Interviewer: What surface does the binder cover?

Designer: A largely helical face of a ribbon-helix-helix domain-containing protein from Arenibaculum sp., where hydrophobic side chains lie among charged ones. The structures and outcomes here all come from modelling, with no experimental test.

Interviewer: The target sequence, possibly one domain of that protein, is: MTDPAREDGVRMPRSANPQSQVTRTVVVRGHRTSIRMESVFWHLIESISTTEGLGVDDLLSEIDARRGQLTLTAAVRVFAVTYFKDAPPPR

The starting minibinder is: MSERARRERRERFDRILGGPDPDYGSDLARHARRVLRPDYFAGMSDAEKLRLYRAYLRILVRDLRALPPDAPPEYRRRARVLERALRER

The predicted pose of the binder on its target:
Amino acid sequence: MTDPAREDGVRMPRSANPQSQVTRTVVVRGHRTSIRMESVFWHLIESISTTEGLGVDDLLSEIDARRGQLTLTAAVRVFAVTYFKDAPPPR
Amino acid sequence: MSERARRERRERFDRILGGPDPDYGSDLARHARRVLRPDYFAGMSDAEKLRLYRAYLRILVRDLRALPPDAPPEYRRRARVLERALRER
Repeated sequence: MTDPAREDGVRMPRSANPQSQVTRTVVVRGHRTSIRMESVFWHLIESISTTEGLGVDDLLSEIDARRGQLTLTAAVRVFAVTYFKDAPPPR
Repeated sequence: MSERARRERRERFDRILGGPDPDYGSDLARHARRVLRPDYFAGMSDAEKLRLYRAYLRILVRDLRALPPDAPPEYRRRARVLERALRER
């Protein structure tokens, strides 16, 4: 059961529950879509966006192009965890 | 951004989703600290970070195991590596 009121946490206060589900409407490779996933992954995606100098929509598009048979949400989760494990610290 | 920097980013992104399996099994607590380092996780103890990271790895295993049998075999290998890491302390 989805709680839409909890999704107002899109701006992500530092103390927000990282496991709460957050839905964002994004544009991925030219298509508007809604993605629902744990707020921790949105935080990781925003950090990657900043580090790489890509807007969130553009970053998600890069992930989508490489997702193969994963769903977009699954690919985002794999990407985010793997990125920080292997990537150098931000400058 | 220079052409070299764009090429390097492309190569990094290709490796992240299509490259060899990362070594998840050597030190999950250290990996949790590396992944959960942004300010959003300030105030979490190392034990809390490890618990959260293990929860995320379980989600990744679920995602990878849900793929059809003809998916690239590296995803099944990655799922097995993650499952092994989740069993170790």

What happens with I16→F in the binder's first helix and R37→Q in a loop?

Designer: Predicted binding holds steady, so the starting design stays. F16 covers the target's F79, T82 and Y83, as isoleucine does, and adds a backbone hydrogen bond to T82, while binder Y24 loses its bond to that residue. Q37 keeps target P90 and adds F84.

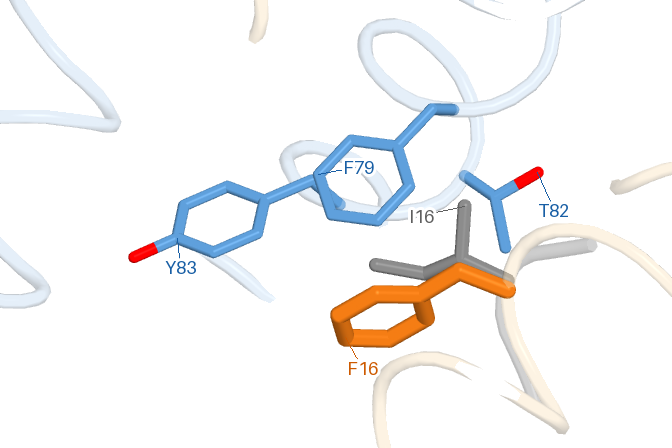
I16→F beside target F79, T82 and Y83, with the old side chain gray, the new one orange and target residues blue. Only one of the repeated predictions is pictured each time, with dashes for its possible hydrogen bonds; the discussion ignores those that don't recur across predictions.

Interviewer: And I16→F with V35→Y and R78→S?

Designer: That mutant is a far poorer predicted binder, with no reliable placement on the target. Binder R78 originally only grazes the target, and F16 is tolerated in the previous mutant. I suspect tyrosine is too bulky where V35 sits against target F84 and K85, but it isn't tested alone.

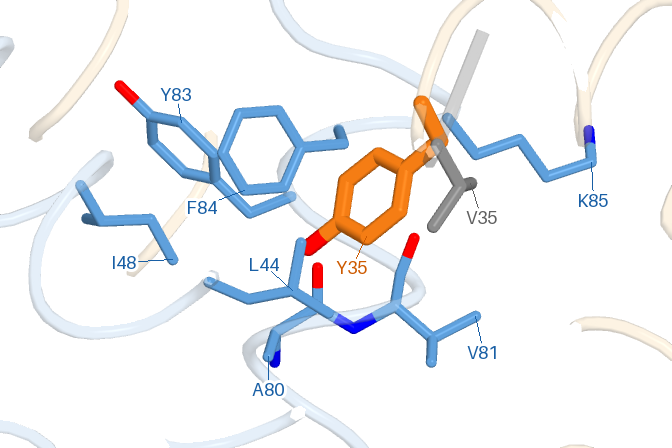
V35→Y laid onto the earlier design's pose, near target V81, F84 and K85.

Interviewer: What about D70→Q, in a binder loop?

Designer: It makes no real difference in silico. Either side chain only brushes target Q69, so the charge seems to matter little.

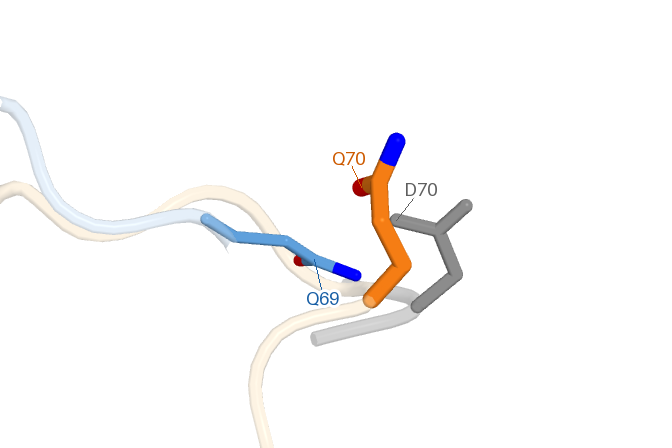
D70→Q near target Q69.

Interviewer: And R37→M?

Designer: Predicted binding is about the same. Methionine gives up arginine's contact with target P90 and finds no lasting replacement, suggesting that contact is dispensable.

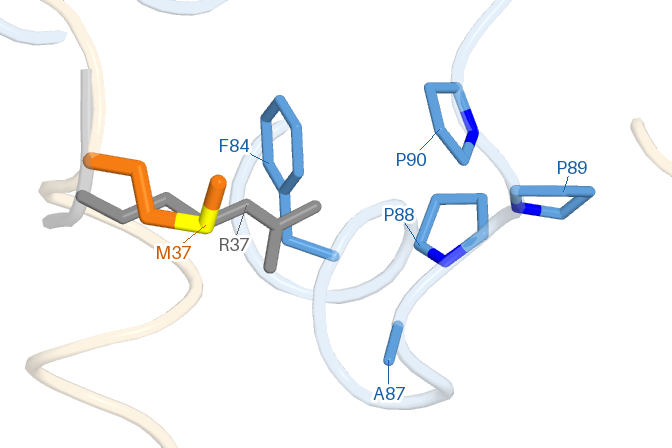
R37→M near target F84 and P90.

Interviewer: How about R12→V in the first helix, with P38→A in a loop?

Designer: The pair is expected to hurt. Valine cannot keep R12's salt bridge to target E52, although binder R9 forms one instead. Position 38 only skims target S47 either way. The lost bridge could be responsible, but so could losing proline's rigidity.

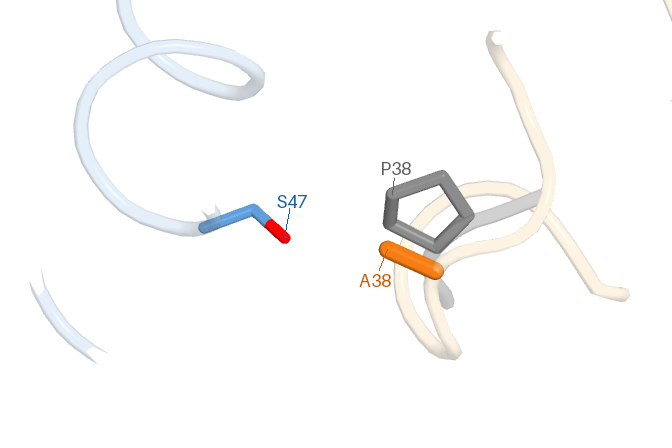
P38→A near target S47.

Interviewer: What if R37→M comes with D70→N?

Designer: The mutant performs much like the best design so far in silico. M37 again loses target P90, and N70, like aspartate, hardly meets Q69. Both positions look permissive.

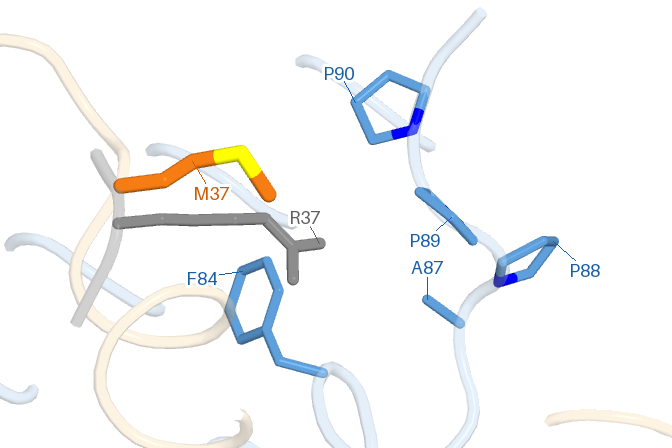
R37→M near target F84, P89 and P90.

Interviewer: What do D23→E, Y24→F and Y53→E do?

Designer: They are predicted to destabilize the complex severely, and no dependable pose emerges. Originally, the backbone of loop residue D23 bonds to target K85, Y24 hydrogen-bonds to T82, and Y53 in the third helix rests against V81. Phenylalanine lacks tyrosine's hydroxyl, and E53 would put charge by a hydrophobic residue. Either could contribute.

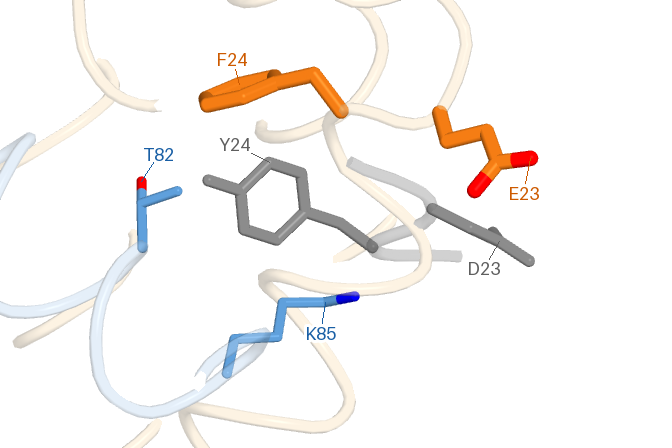
Y24→F and D23→E laid onto the earlier design's pose, beside target T82 and K85.

Interviewer: And Y75→H in the fourth helix?

Designer: It is expected neither to help nor to hurt. Histidine leans on target L70 as tyrosine does, so a smaller ring appears sufficient.

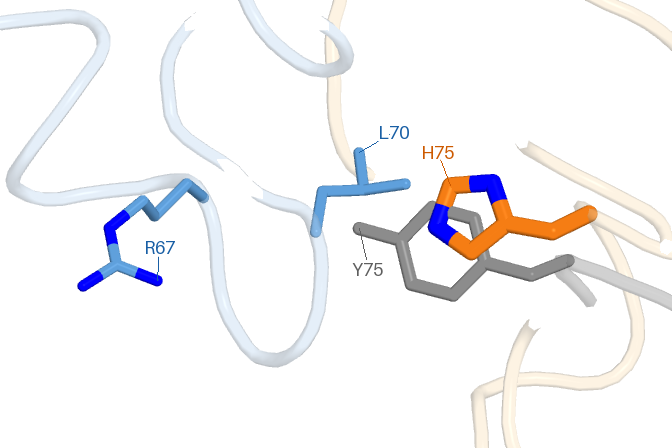
Y75→H beside target R67 and L70.

Interviewer: What about D23→K with L60→N, in the third helix?

Designer: This mutant underperforms in silico, and its pose shifts. K23 touches target K85 but loses the backbone hydrogen bond. L60 lies against target R77, V78 and V81; asparagine bonds to V78's backbone but lets go of V81. A polar group may suit that greasy patch poorly, though K23 also brings like charges together.

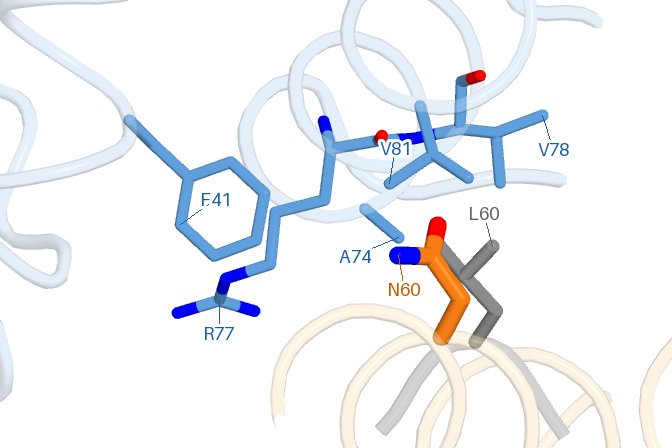
L60→N among target R77, V78 and V81.

Interviewer: And L57→Y with I59→V, in the same helix?

Designer: Together they are predicted to diminish binding. Tyrosine settles against target V81, which leucine hardly reaches, but binder Y53 loses its contact there. V59 still meets target R77, with a shorter side chain. These contacts don't clearly explain the decline.

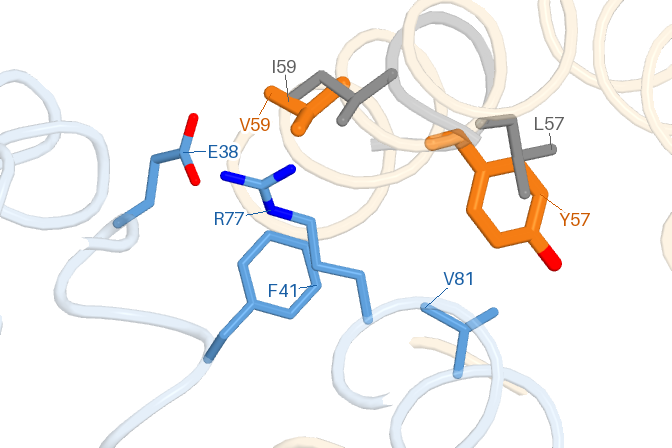
I59→V and L57→Y near target R77 and V81.

Interviewer: How do R10→M and R34→Q fare, in the first and second helices?

Designer: Predicted binding hardly moves. Position 10 stays at the fringe of target R66. Q34 drops arginine's hydrogen bond to the backbone of target K85 and only grazes F84. New contacts elsewhere, such as binder L60 with target F41, may compensate.

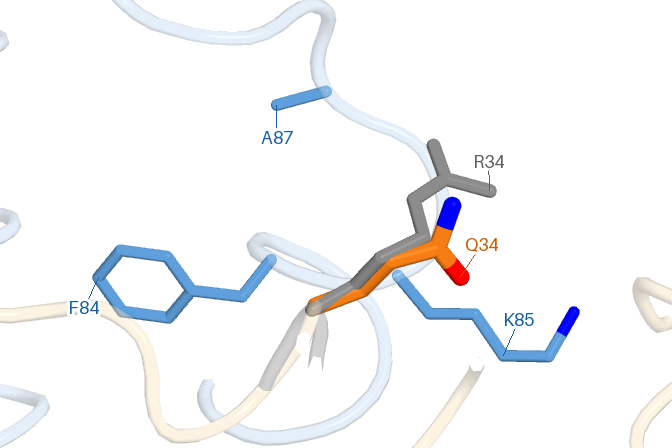
R34→Q near target F84, K85 and A87.

Interviewer: What about D46→E and L64→Y in the third helix, with V81→S in the fourth?

Designer: That mutant is predicted to boost binding greatly and becomes the best design so far, with all three carried forward. Binder positions 46 and 81 have no stable target contact before or after. L64 scarcely reaches target L70, whereas tyrosine lies against both L70 and V78. Binder Y75 also gains a hydrogen bond to the backbone of target Q69. The larger ring plausibly fills spare hydrophobic space, though no mutant isolates it.

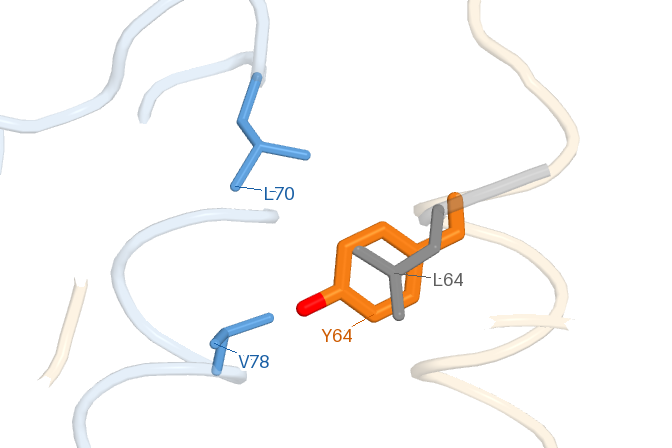
L64→Y beside target L70 and V78.

Interviewer: On that background, what about G18→H in the first helix and H31→N in the second?

Designer: The mutant outperforms the best design so far in silico, and both substitutions stay. Glycine has no lasting contact, while histidine hydrogen-bonds to the backbone of target R66. N31 keeps histidine's contact with target K85. The new bond may outweigh binder R9 leaving target E52 and binder R10 approaching the like-charged R66, but the two substitutions' effects can't be separated.

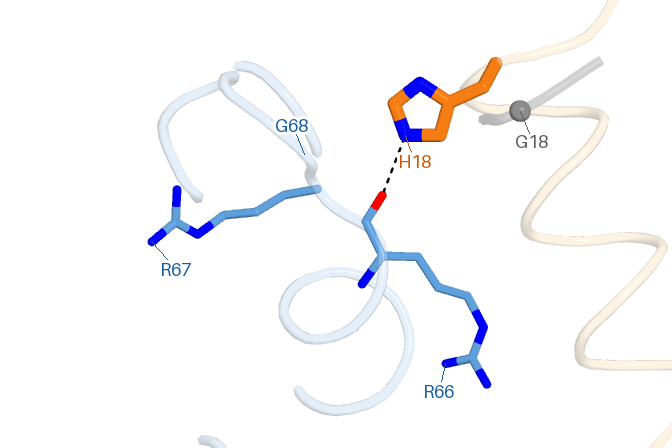
G18→H beside target R66, R67 and G68.

Interviewer: And the loop substitutions R37→F and F41→Q?

Designer: They leave predicted binding about level and aren't kept. Position 37 trades target P88 and P90 for H43 and S47. Glutamine at 41 loses phenylalanine's contacts with target V40 and H43. One ring's gain might offset the other's loss.

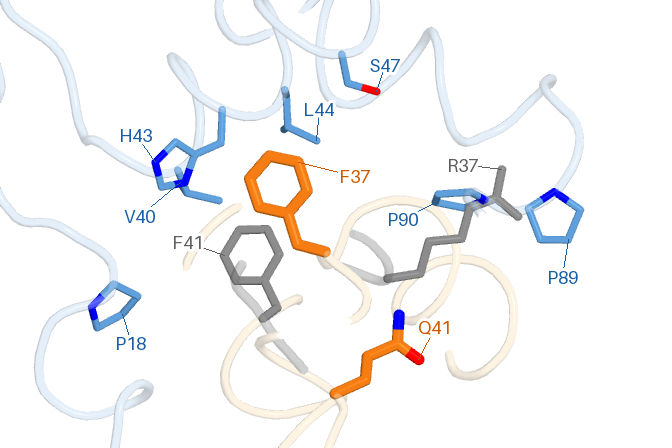
R37→F and F41→Q near target V40, H43, S47 and P90.

Interviewer: What does Y56→L do, in the third helix?

Designer: It gives a better predicted binder and is carried forward. Tyrosine touches target Q19, V40 and F41; leucine keeps the latter two and exchanges polar Q19 for hydrophobic V81. The binder's P38 and F41 also gain packing, on target S47 and F84 and on L44 respectively. A compact nonpolar side chain probably lets these surfaces fit together better.

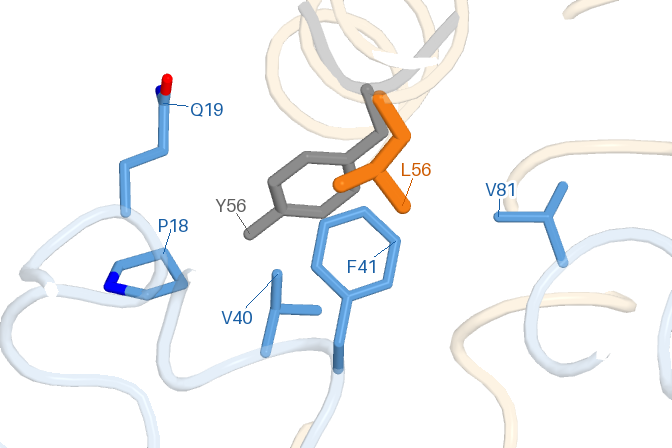
Y56→L among target Q19, V40, F41 and V81.

Interviewer: And I16→Y?

Designer: Predicted binding is essentially unchanged, so isoleucine stays. Tyrosine meets the same target F79, T82 and Y83. As with phenylalanine, there seems to be room for a ring but no evident benefit.

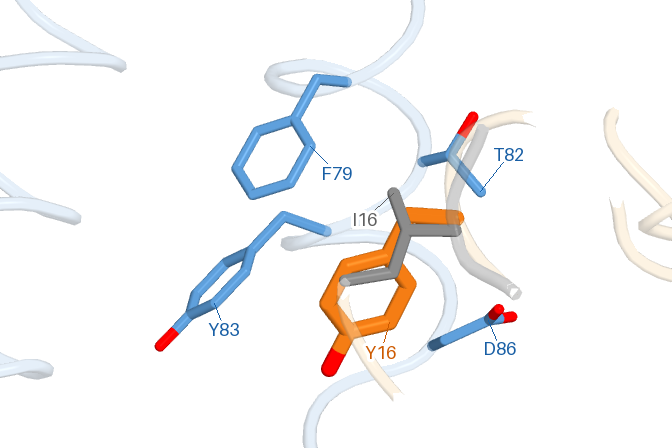
I16→Y beside target F79, T82 and Y83.

Interviewer: Which design is best overall?

Designer: The one combining G18→H, H31→N, D46→E, Y56→L, L64→Y and V81→S. It is a far better predicted binder than the start, with a confidently modelled interface.

Its sequence is: MSERARRERRERFDRILHGPDPDYGSDLARNARRVLRPDYFAGMSEAEKLRLYRALLRILVRDYRALPPDAPPEYRRRARSLERALRER

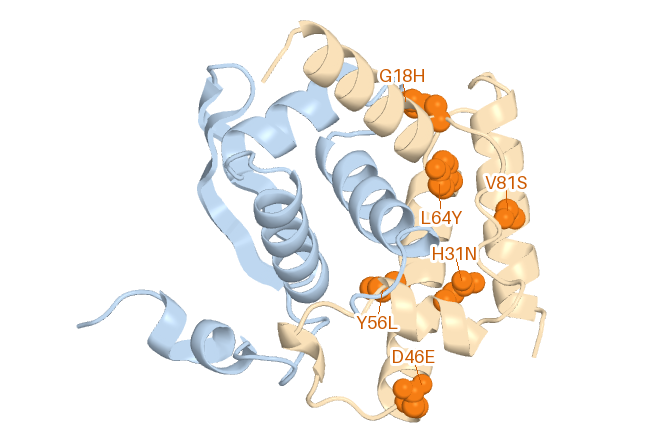
The final complex, with the target pale blue, the binder pale orange and side chains that differ from the start as orange spheres.

Interviewer: So what does this target want from a binder?

Designer: The predictions favor hydrophobic coverage with polar contacts around it. On the binder's third helix, that means compact L56 against target V40, F41 and V81, nonpolar L60 against V78 and V81, and larger Y64 against L70 and V78. On the first helix, hydrophobic F13, I16 and L17 surround target F79.

Around these, the favored design pairs binder R12 with target E52, and binder R62 and D63 with target E38 and R77. It offers hydrogen bonds from H18 to target R66's backbone, from Y24 to T82, and from the backbone at 23 to K85. Binder positions 16, 37, 70 and 75 tolerate the alternatives tried, without predicted gain.

The predictions argue for caution with bulk at binder positions 35 and 57, polar or charged residues at 53 and 60, and removing the charge at 12. Each of those warnings comes from a mutant with several substitutions, so each remains an inference.